Client: My target is an SRPBCC family protein from Paraburkholderia. The site is a largely helical surface with neighbouring strands and loops, and the binder is an antibody Fv.

Target: MATVYRDISVEAAAEDVWAALRDPANVAQVFAGVLTEARMENDVRWVTFADGTVIEERVIGVDDAHMRLAYTVGGGRFEHHHATLQVMQDSPQRCRVVWISDFKPDERIQMAEPLTDAGCAALKRNLARR

Starting design: VH: QITLKESGPTLVKPTQTLTLTCTVSGFSLTDNSVNWIRQPPGKALEWLGVIYISGDTYYNAAFMSRLTITKDNSKNQVVLTMNNMDPVDTATYYCARSILLALQFVFDYWGQGTLVTVSS VL: DIQMTQSPSSLSASVGDRVTITCKASQDIEDLLAWYQQKPGKAPKLLIYDASKRATGVPDRFSGSGYGTDFTFTISSLQPEDIATYFCQQLNSLPFTFGQGTKLEIK

Co-folded model of the target and the binder:
Amino acid sequence: MATVYRDISVEAAAEDVWAALRDPANVAQVFAGVLTEARMENDVRWVTFADGTVIEERVIGVDDAHMRLAYTVGGGRFEHHHATLQVMQDSPQRCRVVWISDFKPDERIQMAEPLTDAGCAALKRNLARR
Amino acid sequence: QITLKESGPTLVKPTQTLTLTCTVSGFSLTDNSVNWIRQPPGKALEWLGVIYISGDTYYNAAFMSRLTITKDNSKNQVVLTMNNMDPVDTATYYCARSILLALQFVFDYWGQGTLVTVSS
Amino acid sequence: DIQMTQSPSSLSASVGDRVTITCKASQDIEDLLAWYQQKPGKAPKLLIYDASKRATGVPDRFSGSGYGTDFTFTISSLQPEDIATYFCQQLNSLPFTFGQGTKLEIK
């Protein structure tokens, strides 16, 4: 099993960041610059990247008590995938977002790591207090 | 225009340290990863390593003990340092952007390359 | 490391000919394979990624196919400007590795 672990600082209140993240259909706005659109039916969302590639994700759960969203990427290059985004408060106006992805086969880290980095940059940029 | 340009010495003596700078334009190192690749005369390209947007680096195990890649996002520069150069390290050195295209890790833009000769 | 074995090492063909170059991986790389063109004195240029997808601006006479270990690159009708060395590259796992290249010449 390979893992991508990121812990990023976001210049916004934890509750505001969680409000944006907790709605799984909001993913294209949260990741604007990486994603161009998203569609969701039931617990499945289809996210579209700038080159037109569409990826299917299944939302496993939204846990308001821990400000944690869990999802899996269906099909494609993963045999198995599970990821979580969790918001942790630092101060009234700053939080951290912890993004953990576990997957097989291990070689998919070559793809997952730069995608997660791009997502982290987009998160930080798009969710910062305006 | 997206460009990458390698710069540094063209002649290095055995045992010396090579330092090459890749200067990028038309894209940001905060959104893109950069790789170093070399091509010995008449031989296959060899991937040396990558620096990701996070600053994390991955190196080819064959060069790992003597290779360092660093960057300065504000200067648009990626720096290759290779210790203990040997005549077999004579090659054209390239930097290349790896672009994040929806689950794709693709080398879409390369520099022109710089020939580094290692000899006495 | 994944070895990429490319055939042939060199090739001569006439303008208008169909040219085929092959690349074999030492293990399954799915379709995580790219093809590059390198003209004399120039940097490599990306032509094909994911084994079969053309990069932006690449003419449709260039194509690729394959999955797993066996891959094919085709120029459907050779043009004079296609004189170059062509390389495959696997993108499945580190270190990323390249084929030794095929030097293409015009008769």

How do they fit together?

Consultant: All the structures and outcomes here are computed, so experiments might tell a different story. Numbering is sequential along each chain.

The VH CDR-H3 loop lays hydrophobic side chains against target I55, M111, P114 and L115, while CDR-H2 faces the acidic target residues E113 and D117. VL meets target R77 and R108, mostly through carboxylates. Each variant is built on, and compared with, the best design so far, called the template.

Client: What happens with VH Y58F + L103D?

Consultant: It underperforms in silico. In the template, VH Y58 hydrogen-bonds to target E113, and VH L103 rests against target I55, M111 and L115. The variant has no reliable predicted pose. Losing the hydroxyl and putting a charge in a greasy patch could each be costly, but their effects cannot be separated.

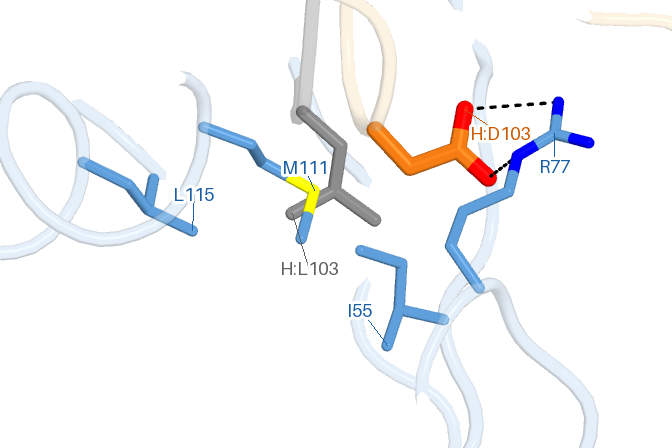
VH L103D near target I55, R77, M111 and L115, with the old side chain gray, the new one orange and target residues blue. The close-ups each come from a single predicted structure, whose polar contacts are dashed; the description keeps to bonds found in a majority of the models.

Client: And VH D56S?

Consultant: It performs on a par with the template in silico. In CDR-H2, the aspartate forms a salt bridge with target R6 but also lies near the negative target E113. Serine makes no lasting contact, so an attraction and a repulsion may be disappearing together. Elsewhere, VL F96 gains contact with target Q110. The mutation is not kept.

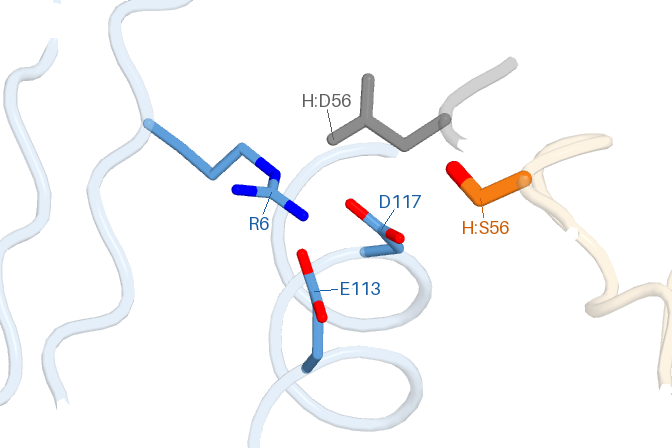
VH D56S with target R6, E113 and D117.

Client: How does VL N92Q fare?

Consultant: This variant underperforms in silico. The CDR-L3 asparagine hydrogen-bonds to target R108. Glutamine carries the same amide one carbon farther out, which might spoil the geometry, though the modelled complex is too uncertain to show it.

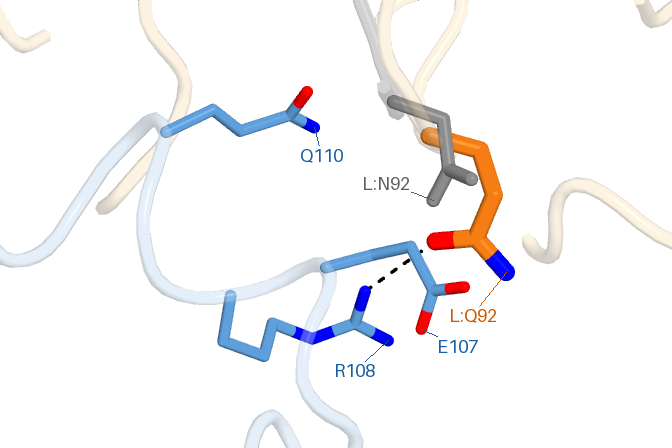
VL N92Q with target E107, R108 and Q110.

Client: What about VL L32Q + S93L?

Consultant: In silico, the pair underperforms. VL L32 in CDR-L1 leans on target R77, whereas VL S93 in CDR-L3 only grazes target E107 and Q110. Glutamine may support the arginine less well, or leucine may suit that polar edge poorly. Without a dependable pose, both remain guesses.

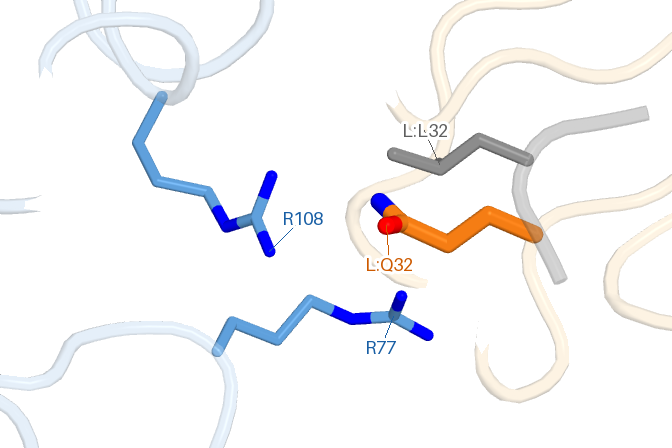
VL L32Q beside target R77 and R108.

Client: And VH A102L + VL E30Q?

Consultant: That combination underperforms in silico too, and its placement on the target is unclear. In the template, VH A102 touches target T53, and VL E30 forms salt bridges with target R77 and R108. Glutamine removes the charge those bridges need, while leucine could crowd CDR-H3 against the target's strand.

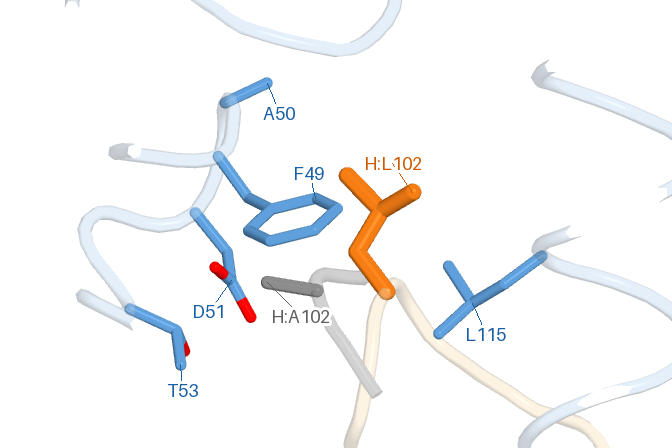
VH A102L among target F49, A50, D51, T53 and L115.

Client: What does VH Y58K + A102N do?

Consultant: It outperforms the template in silico by a wide margin, and both mutations are carried forward. VH K58 replaces tyrosine's hydrogen bond and packing on target E113 with a salt bridge. VH N102 gives up alanine's packing on target T53, only brushing that residue and target D51 and R77. Meanwhile, VH F105 reaches target M111, and VH D56 now lies near the like-charged target D117. The new charge pair is a plausible cause of the gain, but neither mutation appears alone.

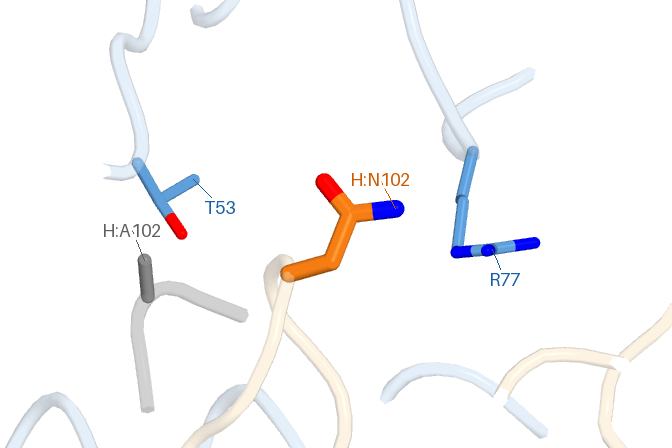
VH A102N with target T53 and R77, the old binder overlaid on the new pose.

Client: How about VH S54K?

Consultant: It underperforms heavily in silico. The CDR-H2 serine sits against target D117 and hydrogen-bonds to it. Lysine still touches that aspartate but loses the bond and forms no salt bridge. It is probably too long to put its charge where the short hydroxyl sits, so opposite charges alone do not ensure a match.

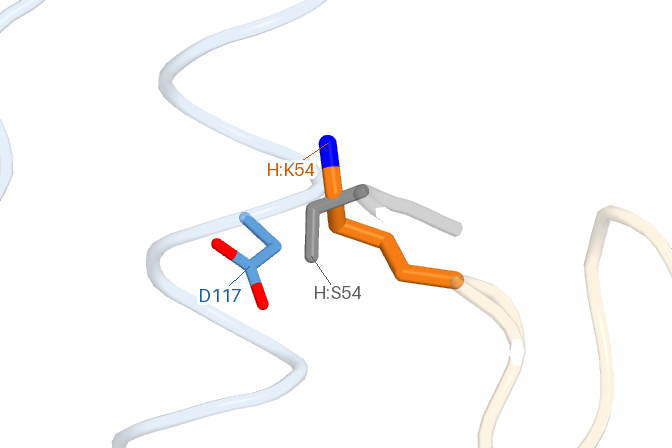
VH S54K beside target D117.

Client: And VH F105V?

Consultant: This variant strongly outperforms in silico and becomes the template. The CDR-H3 phenylalanine contacts target M111, P114 and L115, whereas valine contacts target Q110 and M111. Other residues gain packing: VH Y52 on target E113, VH L100 on target P114, and VH L103 on target F49. The smaller side chain seems to let the surrounding loops settle more snugly.

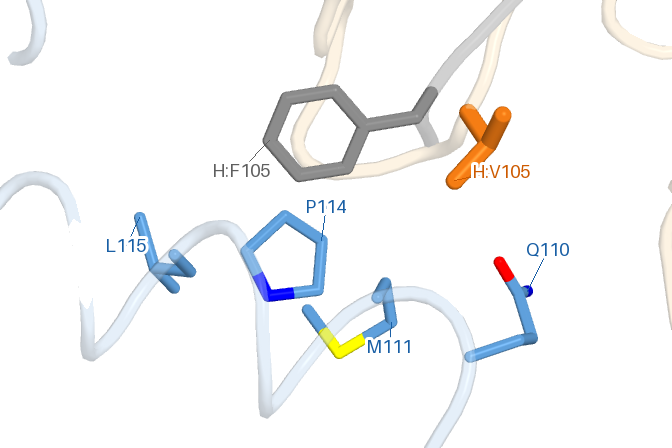
VH F105V with target Q110, M111, P114 and L115.

Client: What comes of VH L103F + VL N92D?

Consultant: Together they underperform in silico. VH F103 keeps leucine's contacts with target F49, I55 and L115 and adds target G76 and M111. VL D92 turns the hydrogen bond to target R108 into a salt bridge. Both look favorable, so the contacts do not explain the result.

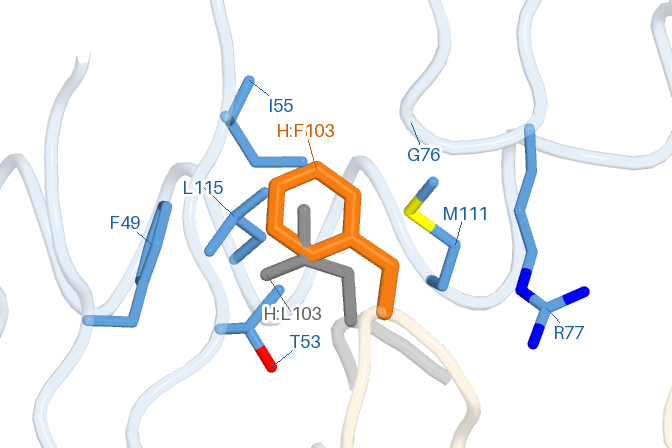
VH L103F among target F49, T53, I55, G76, R77, M111 and L115.

Client: What about VL L32F?

Consultant: It roughly matches the template in silico and is not adopted. Leucine lies against target R77, and the ring extends that contact to target R108. VL N92 also gains a backbone hydrogen bond to target Q110. There appears to be room for an aromatic residue, with no predicted benefit to binding.

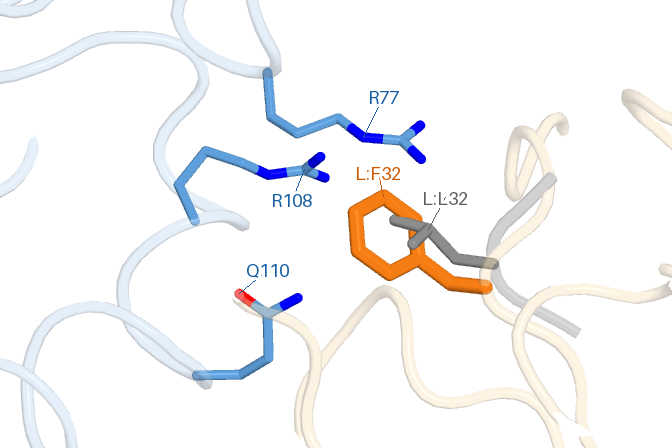
VL L32F with target R77, R108 and Q110.

Client: And VH S33D + D56N?

Consultant: The pair outperforms in silico, so both mutations enter the template. VH position 33, in CDR-H1, hardly touches target P114 as either serine or aspartate. VH D56 sits near the negative target D117, while neutral asparagine only skims target R6 and D117. VH V105 loses its contact with target M111.

Relief of repulsion is a reasonable inference. Unlike in the template used for VH D56S, the aspartate here has no salt bridge to sacrifice. Still, VH S33D may contribute.

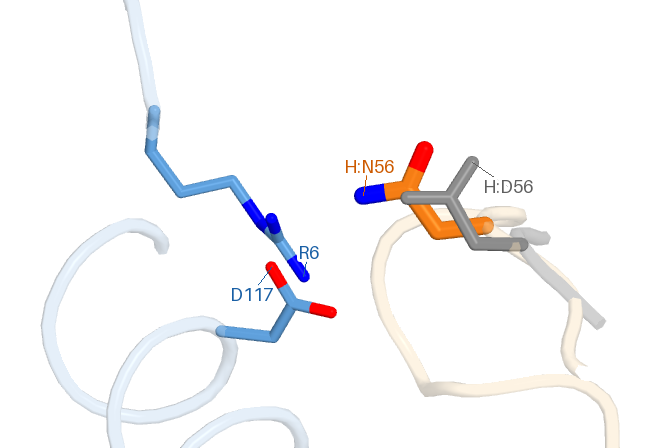
VH D56N with target R6 and D117.

Client: How does VH Y52F + VL S93H compare?

Consultant: It underperforms in silico by a large margin. VH F52 retains tyrosine's packing on target E113 and P114 and adds target Q110, while VL position 93 remains in glancing contact with target E107. The surroundings rearrange: VH S54 loses its hydrogen bond and packing with target D117, and VH I53 leaves target A118. New hydrogen bonds link VH S54 and N56 to target E113, and VH N102 to target T53. These may be a poor exchange for the bond to target D117, though neither mutation can be singled out.

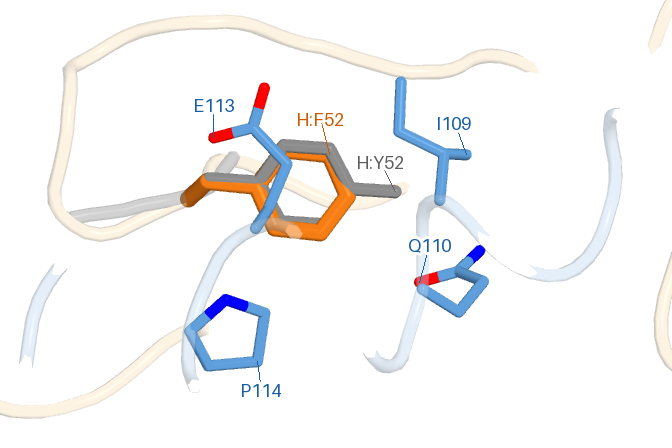
VH Y52F with target I109, Q110, E113 and P114, the old binder overlaid on the new pose.

Client: What happens with VH S54H + D56H, or rather N56H on this template?

Consultant: VH S54H + N56H underperforms in silico. VH H54 packs against target D117 and A121, but serine's hydrogen bond gives way to one with the backbone of target D117. VH H56 holds no steady contact where asparagine had marginal ones. VH I53 loses target A118, although VH V105 regains target M111. The bulkier rings may disturb how CDR-H2 sits on the helix.

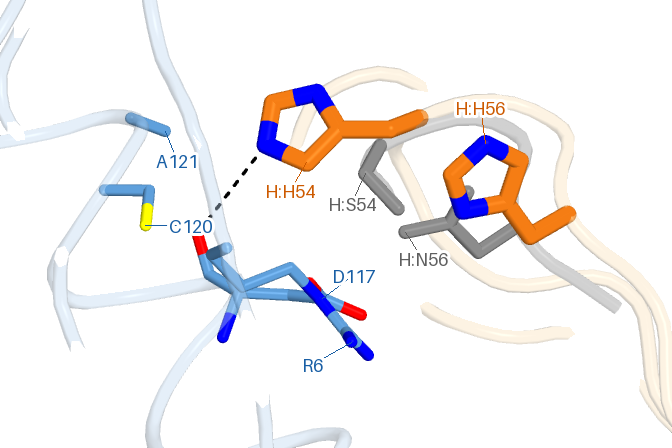
VH S54H + N56H with target R6, D117, C120 and A121.

Client: And VH L103F + VL N92Y?

Consultant: In silico it comes out about level, so the template stays. VH F103 adds target G76, F78 and M111 to leucine's contacts, plus a backbone hydrogen bond to target R108. VL Y92 rests on target E107 instead of bonding to target R108. VH Q104 gains a hydrogen bond to that arginine, and VH L101 and V105 reach target D51 and M111, respectively. However, VL E30 loses its salt bridge to target R108, and VH L100 leaves target P114. Gains and losses may cancel.

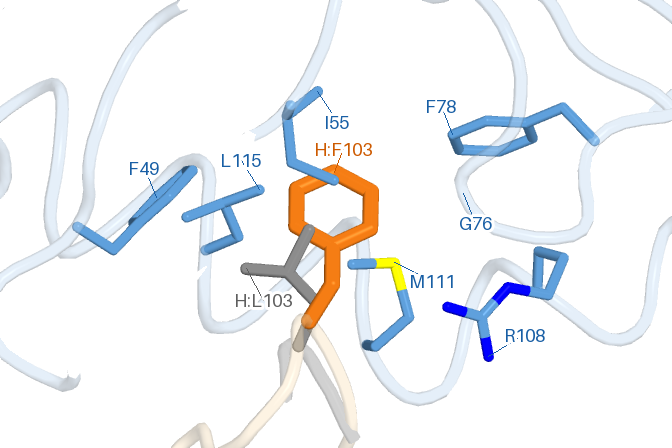
VH L103F among target F49, I55, G76, F78, R108, M111 and L115.

Client: Which design ranks highest overall?

Consultant: The one carrying VH S33D + D56N + Y58K + A102N + F105V, with VL unchanged. It far outperforms the starting design in silico, and its interface is predicted with confidence.

Final design: VH: QITLKESGPTLVKPTQTLTLTCTVSGFSLTDNDVNWIRQPPGKALEWLGVIYISGNTKYNAAFMSRLTITKDNSKNQVVLTMNNMDPVDTATYYCARSILLNLQVVFDYWGQGTLVTVSS VL: DIQMTQSPSSLSASVGDRVTITCKASQDIEDLLAWYQQKPGKAPKLLIYDASKRATGVPDRFSGSGYGTDFTFTISSLQPEDIATYFCQQLNSLPFTFGQGTKLEIK

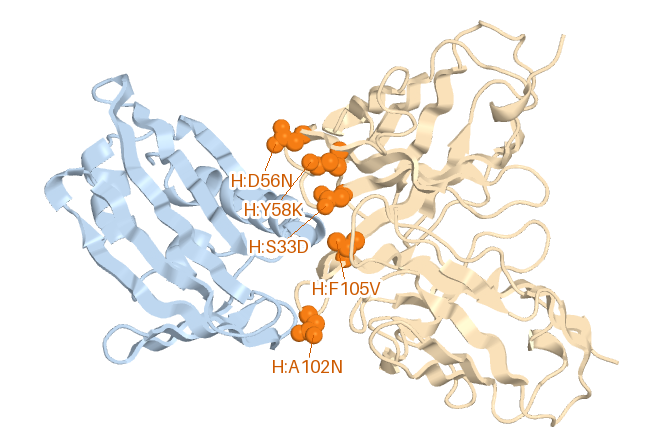
The final complex, with the target pale blue, the binder pale orange and side chains that differ from the start as orange spheres.

Client: So what does this target want from a binder?

Consultant: The predictions favor aliphatic residues in the centre: VH L100 and L103 against the patch of target F49, I55, M111, P114 and L115, with compact valine at VH 105. Along the acidic helix, they favor VH Y52 over target P114, a short hydrogen-bond donor at VH 54 for target D117, and probably a positive charge at VH 58 for target E113 and a small neutral residue at VH 56. Around target R77 and R108, the favored design keeps acidic VL E30 and D31, a hydrophobic VL 32 and the short amide of VL N92.

The predictions argue against bulk at VH 54 and glutamine at VL 92. More tentatively, since the evidence comes from paired mutations, they disfavor a charge at VH 103 or neutralizing VL E30. Extra contacts alone do not reliably improve predicted binding, so prefer side chains that fit while leaving their neighbours' interactions intact.